Target, a DUF4373 domain-containing protein from Phocaeicola vulgatus: MNTQSFTNGTSRRLSRAVRRQECGTHPCYELSTSQFSDMKVRRLTRQYGFSGYSIYRYLVNETLHNRSYLLLWCEETAQAVASYWNASLEDVTRIVNGCIQVGLFNGELYGVSPTFCTKVTLR

Starting minibinder, 69 residues: MDEGIEVEVKKAKGPRTPSGGLKNLKDVFEVLLALLNNDDDDDDDVRVRIRAKSDRSFFPFLRRLAQLQ

The predicted pose of the binder on its target:
């Protein structure tokens, strides 16, 4: 929470091009009823509730900030997510596994290295 | 409604239900929950779109939404 504020606050900008926080495609900051027409999202949400959906969206947003589509999933990252969402580490781990099971995340690197790929499906 | 959150409501067809009256988080939660639990998607249902201007508005909103469940 505080960390992102300080990054924005460094105010080292030149022009509008530096403020490219514009959403090129449709924004990662939208929640709509049409998103639940995606069966992967619907299954995740029905199984894990809006907490599961929210954690999924949070993790996608983190990968977009890194411009990588890769989520570094280690114990520290998992604990930080659990703390922010007021959930147990076990619940957060189950939700991530759920995202892989329904196909929202690609889990091929999961368990092979300390990182795993997140396949961001923009529909 | 939460600061920095915009809500748009569209009716797919037919006369309006007064869904343009979604004025608080609980109303939004109830609509989303009903649509999520409806296995038979009637496409004449209300469509809701919630947009935030930044992640600083969006994820606190989602957190409060999740707390209602």
């Amino acid at each position: 929470m505080n960390t992102q504020s300080f990054t924005n606050g460094t105010s080292r900008r030149l022009s509008r091009a530096v403020r490219r926080q514009e959403c090129g495609t449709h924004p990662c900051y939208e929640l709509s009823t049409s998103q639940f027409s995606d069966m992967k999202v619907r299954r995740l949400t029905r199984q894990y509730g809006f907490s599961g959906y929210s954690i999924y969206r949070y993790l996608v947003n983190e990968t977009l900030h890194n411009r990588s589509y890769l989520l570094l999933w280690c114990e520290e990252t998992a604990q930080a997510v659990a703390s922010y969402w007021n959930a147990s580490l076990e619940d957060v781990t189950r939700i991530v596994n759920g995202c892989i099971q329904v196909g929202l995340f690609n889990g091929e690197l999961y368990g092979v290295s300390p990182t795993f790929c997140t396949k961001v499906t923009l529909r | 409604m939460d600061e920095g959150i915009e809500v748009e409501v569209k009716k797919a067809k037919g006369p309006r239900t007064p869904s343009g009256g979604l004025k608080n988080l609980k109303d939004v939660f109830e609509v989303l929950l009903a649509l999520l639990n409806n296995d038979d998607d009637d496409d004449d249902d209300v469509r809701v779109r919630i947009r935030a201007k930044s992640d600083r508005s969006f994820f606190p909103f989602l957190r409060r939404l999740a707390q209602l469940q």

The site combines a strand edge with a helical surface. Binder strand 2 pairs with the backbone of target Tyr29, Leu31 and Thr33. Binder helices 1 and 3 converge on target Phe50, with helix 1 also reaching target Arg42 and Arg46, and helix 3 reaching target Tyr58, Tyr84 and Trp85. All structures and changes in binding described here are computed predictions, not measurements. Each candidate is compared with the parent sequence, the best design up to that point.

I50S/K53H is predicted to impair binding severely. In the parent sequence, Ile50 both pairs with and packs against target Leu31, while loop residue Lys53 only grazes target Tyr29. The candidate cannot be placed reliably, so lost hydrophobic support for the strand is only a plausible cause.

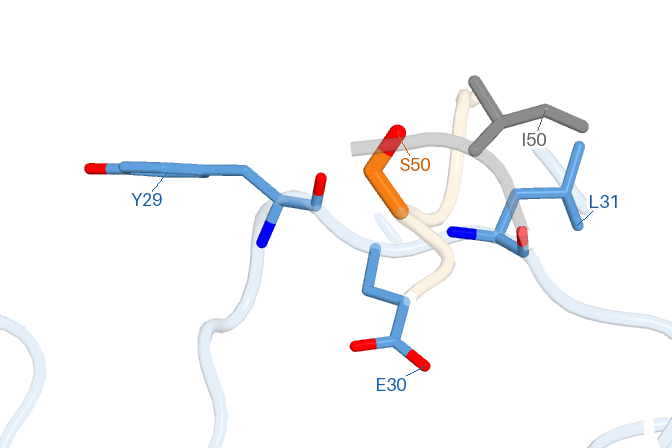
I50S overlaid on the parent pose near target Tyr29, Glu30 and Leu31, with the old side chain gray, the new orange and target residues blue. Dashes in these pictures mark polar contacts in a single prediction; only those that persist from model to model count as bonds in the text.

D39Q/S54E is also predicted to impair binding greatly. Neutral Gln39 loses the binder loop's salt bridge to target Arg46, while binder position 54 still only skims target Tyr29. Either the missing ion pair or the added charge could be responsible.

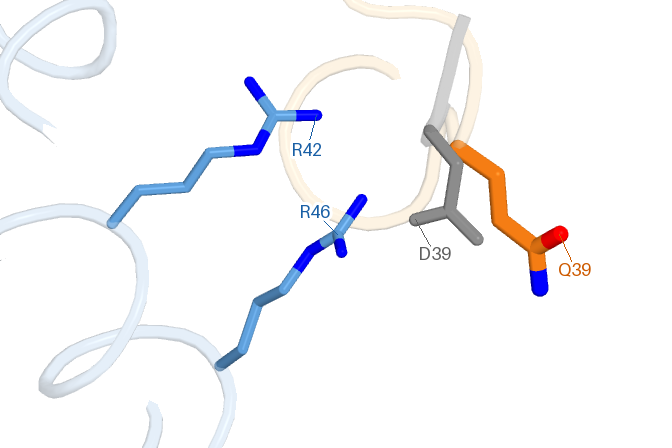
D39Q beside target Arg42 and Arg46.

L33Q/D55E is predicted to improve binding. In binder helix 3, Glu55 keeps the packing against target Tyr29 and adds hydrogen bonds to target Asn61 and His65, probably because its extra methylene extends the carboxylate's reach. Binder position 33 stays at the fringe of target Phe50. The two effects are not separated, and both mutations enter the parent sequence.

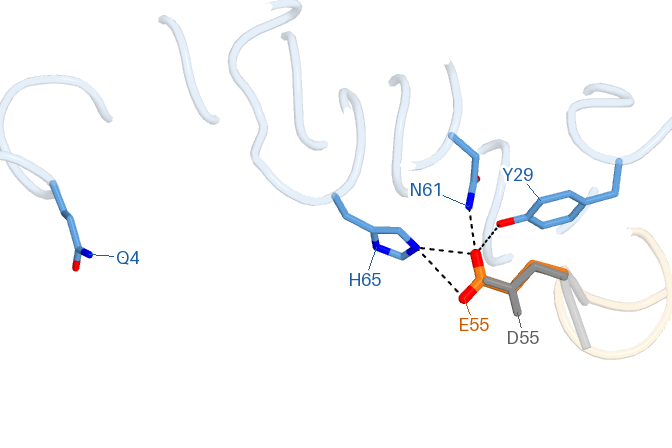
D55E with target Tyr29, Asn61 and His65.

With F29W/F59A, the prediction is impaired binding. Binder Trp29 still meets target Phe50. Binder Ala59, however, touches only target Tyr84, whereas the phenylalanine spans target Arg57, Tyr58, Asn61 and Trp85. A methyl group is probably too small for this partly aromatic surface.

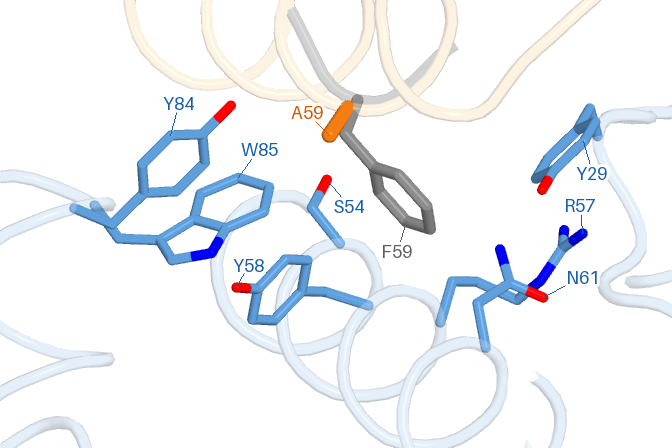
F59A among target Arg57, Tyr58, Asn61, Tyr84 and Trp85.

L32V/L35I, in helix 1, is predicted to impair binding. Binder Val32 keeps target Phe50 but no longer reaches target Leu31, and binder Ile35 loses the backbone hydrogen bond to target Arg42. Both new residues are beta-branched, a shape that may suit this helix less well than leucine.

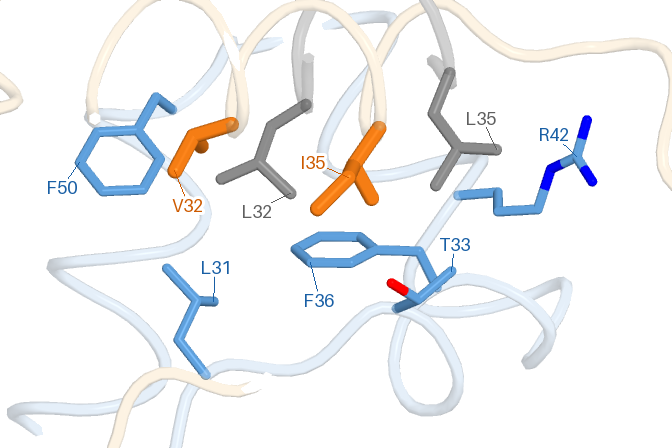
L32V/L35I with target Leu31, Thr33, Phe36, Arg42 and Phe50.

L35F/D39N leaves predicted binding essentially unchanged, and the parent sequence is retained. Binder Phe35 preserves the leucine's contacts with target Thr33, Phe36 and Arg42, while binder Asn39 gives up salt bridges to target Arg42 and Arg46. Either that charge is dispensable or the larger ring compensates.

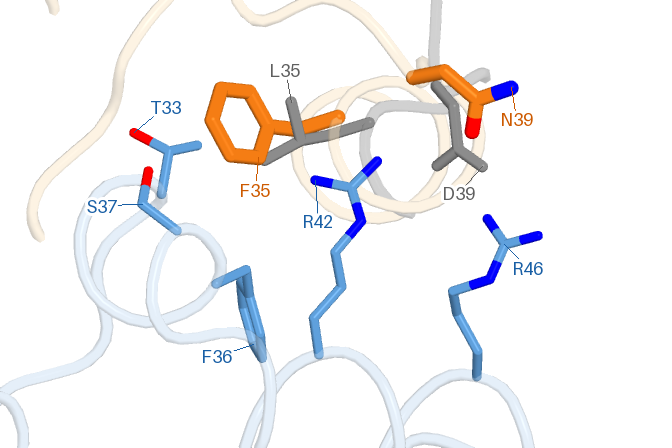
L35F/D39N near target Thr33, Phe36, Arg42 and Arg46.

P60A/A66V, in helix 3, is predicted to improve binding. Binder Val66 keeps the alanine's contacts with target Phe50 and Ser51 and also reaches target Trp85, suggesting a better-filled hydrophobic space. Binder position 60 remains peripheral, although replacing proline may steady the helix. Either could contribute, and both are carried forward.

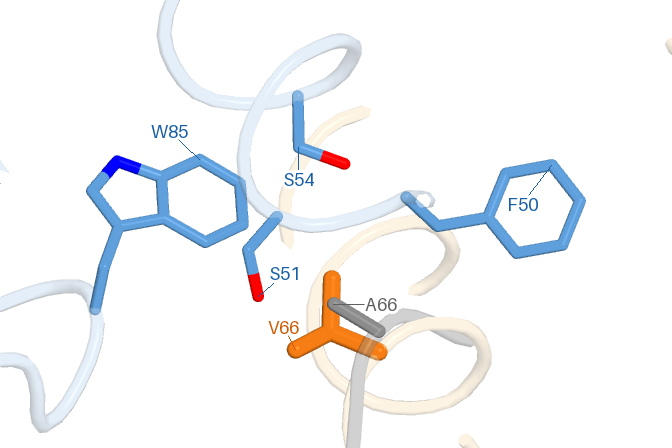
A66V with target Phe50, Ser51 and Trp85.

For L36I/D40P, binding is predicted to be impaired. Binder Ile36 loses the leucine's packing against target Arg46 and Phe50 and its backbone hydrogen bond to target Arg42. Binder Pro40 adds little contact, and neighbouring Asp39 loses its salt bridge to target Arg46. Altered branching and a stiffer loop may both disturb this end of helix 1.

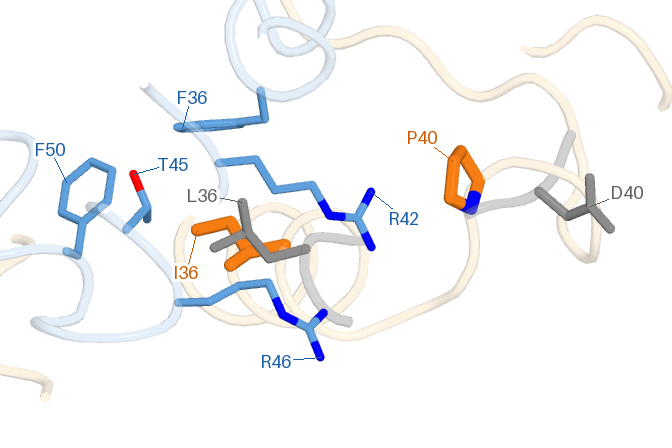
L36I/D40P beside target Phe36, Arg42, Arg46 and Phe50.

K53P/L65I is predicted to impair binding. Binder Pro53 merely brushes target Tyr29, and binder Ile65 touches target Phe50 as the leucine does. The losses lie in helix 1, where Phe29 leaves target Phe50 and Leu35 leaves target Phe36 and Arg42, hinting at a shift in helix packing.

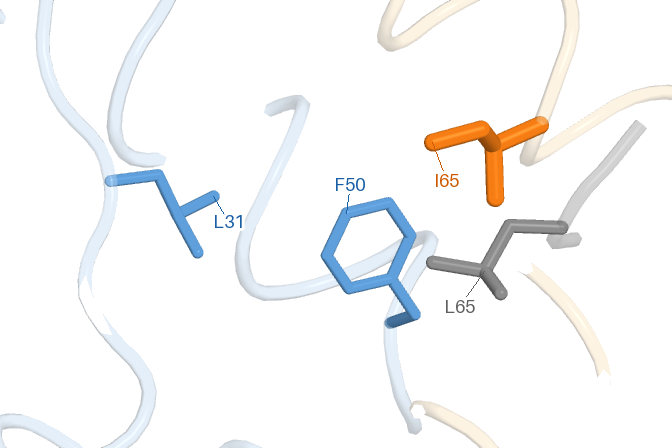
L65I near target Leu31 and Phe50.

D40P/L65I is predicted to impair binding sharply. Binder Pro40 gains packing against target Arg42, but the bridge from binder Asp39 to target Arg46 again disappears. Target Phe50 keeps binder Ile65 and loses binder Phe29. The new proline contact apparently cannot offset these losses.

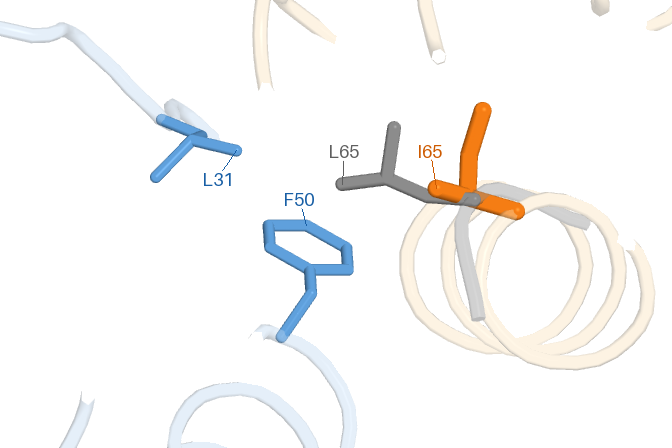
L65I with target Leu31 and Phe50.

Impaired binding is predicted for F29A/N37D. Binder Ala29 cannot reach target Phe50, removing an aromatic contact, and binder Asp37 loses the asparagine's faint contact with target Arg46 without forming a salt bridge. The missing ring seems the likelier cause.

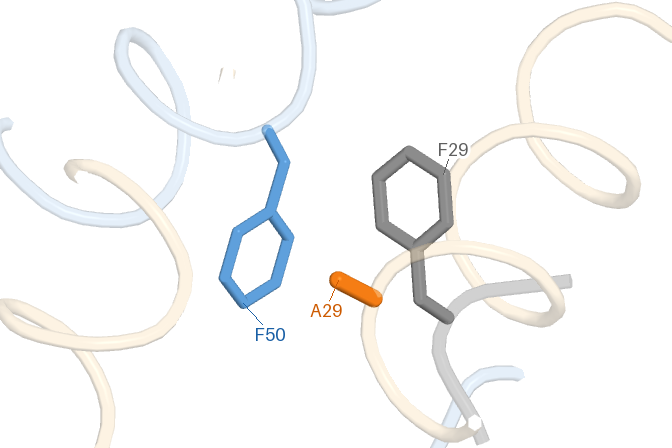
F29A opposite target Phe50.

F59Q/L62V is predicted to impair binding severely. In the parent sequence, Phe59 covers a patch including target Tyr58, Tyr84 and Trp85, and Leu62 meets target Ser54 and Trp85. No dependable complex emerges, but a polar residue and a shorter one would plausibly erode this hydrophobic face of helix 3.

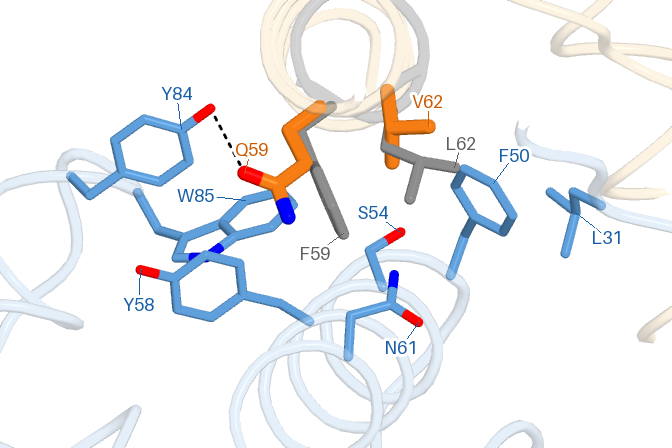
F59Q/L62V with target Ser54, Tyr58, Tyr84 and Trp85.

R51K/S54M likewise brings a large predicted impairment. Binder Arg51 forms a salt bridge with target Glu30, while binder Ser54 hardly contacts the target. Lysine keeps the charge but lacks arginine's hydrogen-bonding geometry. The candidate's placement is too uncertain to show whether that matters.

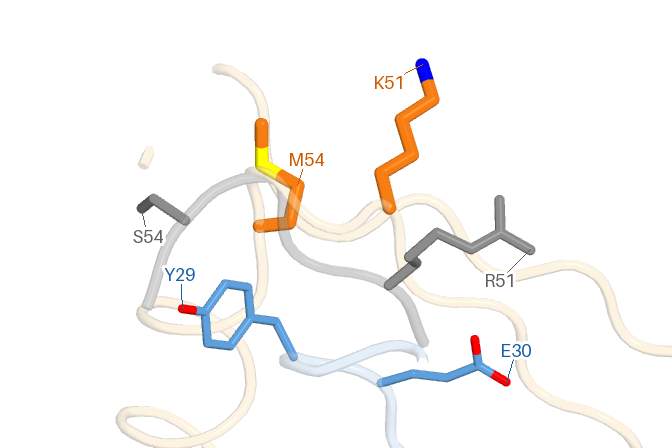
R51K/S54M overlaid on the parent pose near target Tyr29 and Glu30.

L32F/E55G is predicted to impair binding. Binder Phe32 adds contacts with target Ser32, Thr33 and Phe36, but binder Gly55 loses the hydrogen bonds to target Asn61 and His65 and most contact with target Tyr29. Those losses, or glycine's flexibility within a helix, may outweigh any benefit from the ring.

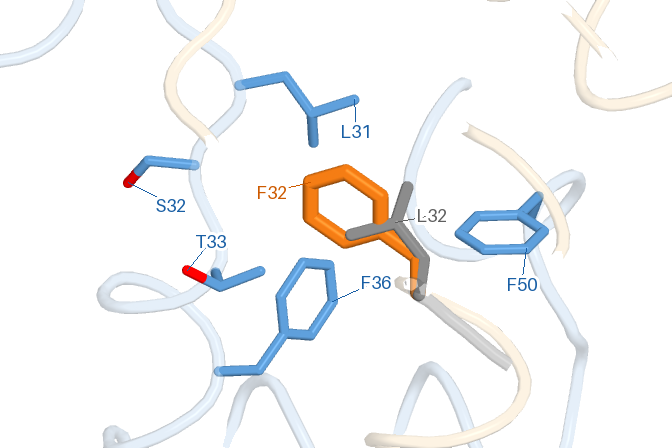
L32F among target Leu31, Ser32, Thr33, Phe36 and Phe50.

Together, L36I/L65I are predicted to impair binding greatly. Binder Ile36 loses its backbone hydrogen bonds to target Arg42 and Arg46. Binder Ile65 stays against target Phe50, but binder Phe29 withdraws from it. Because leucine and isoleucine are isomers, the result points to side-chain shape.

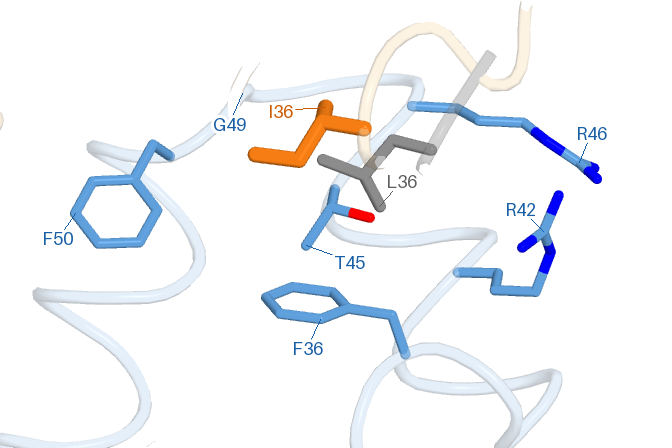
L36I near target Phe36, Arg42, Thr45, Arg46 and Phe50.

With R49W/S54A, predicted binding is heavily impaired. Binder Trp49 lies against target Glu30 and Ser32 as the arginine does, and binder position 54 stays marginal. Helix 1 loses contacts with target Phe36, Arg42 and Phe50, which the local contacts do not explain. Removing a positive charge beside target Glu30 may also be costly.

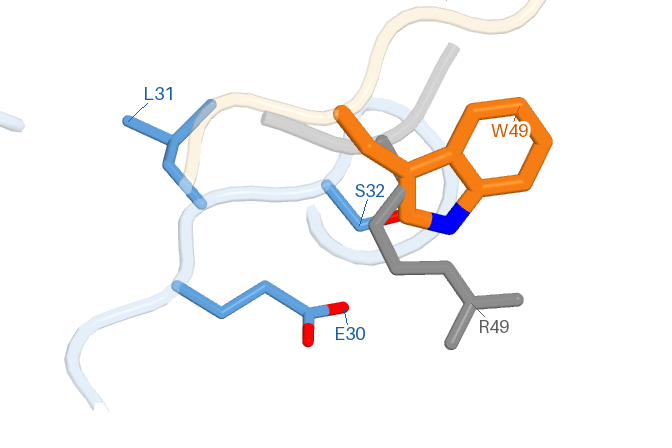
R49W beside target Glu30, Leu31 and Ser32.

L65V/V66M is predicted to impair binding severely. Both binder positions keep their target partners, yet binder Phe29 leaves target Phe50 and binder Leu35 leaves target Phe36 and Arg42. Redistributing bulk along helix 3 may unsettle helix 1.

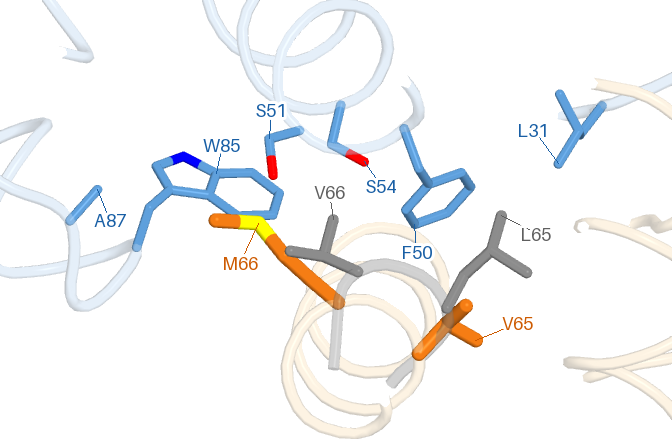
L65V/V66M with target Phe50, Ser51 and Trp85.

For L32Y/R49F, the prediction is greatly impaired binding. Binder Tyr32 packs more widely than leucine and hydrogen-bonds to the backbone of target Ser32 and Thr33, but binder Phe29 loses target Phe50. Binder Phe49 stays beside target Glu30 without a complementary charge. Crowding or charge loss may outweigh the added contacts.

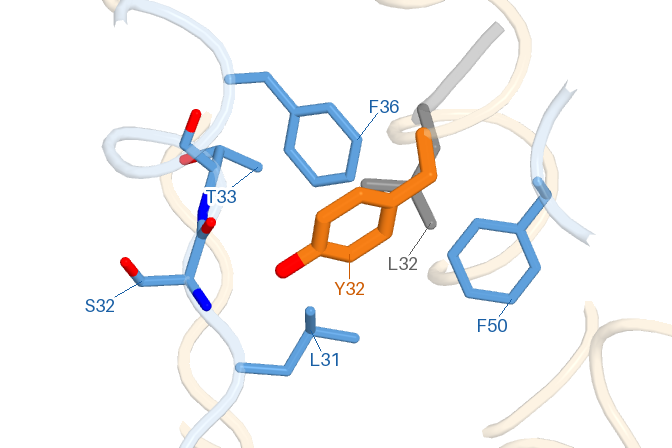
L32Y among target Leu31, Ser32, Thr33, Phe36 and Phe50.

The best design overall carries L33Q/D55E/P60A/A66V, has a confidently modelled interface and is predicted to bind better than the start: MDEGIEVEVKKAKGPRTPSGGLKNLKDVFEVLQALLNNDDDDDDDVRVRIRAKSERSFFAFLRRLVQLQ

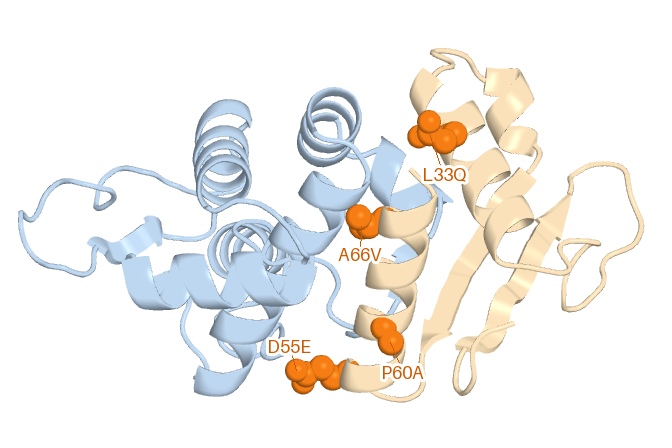
The final complex, with the target pale blue, the binder pale orange and side chains that differ from the start as orange spheres.

The predictions favor a binder that pairs with the target's strand edge and surrounds target Phe50 with closely fitting nonpolar side chains, although paired mutations leave each position's role an inference. On the binder strand, Val48, Ile50 and Ala52 supply the backbone pairing, with a hydrophobic side chain preferred at 50 and arginines at 49 and 51 beside target Glu30. Around target Phe50, the favored binder residues are Phe29, leucines at 32, 36 and 65, and a compact valine at 66. Helix 3 does best with aromatic Phe59 and aliphatic Leu62 toward target Trp85, alanine at 60, and Glu55 reaching target Asn61 and His65. The end of helix 1 offers its backbone to target Arg42 and Arg46, while the need for binder Asp39 is less certain.

The predictions disfavor beta-branched replacements for the interface leucines, truncation of binder Phe29 or Phe59, proline at binder position 40 and aromatics in place of binder Arg49. Extra contacts from a larger side chain do not by themselves ensure better predicted binding.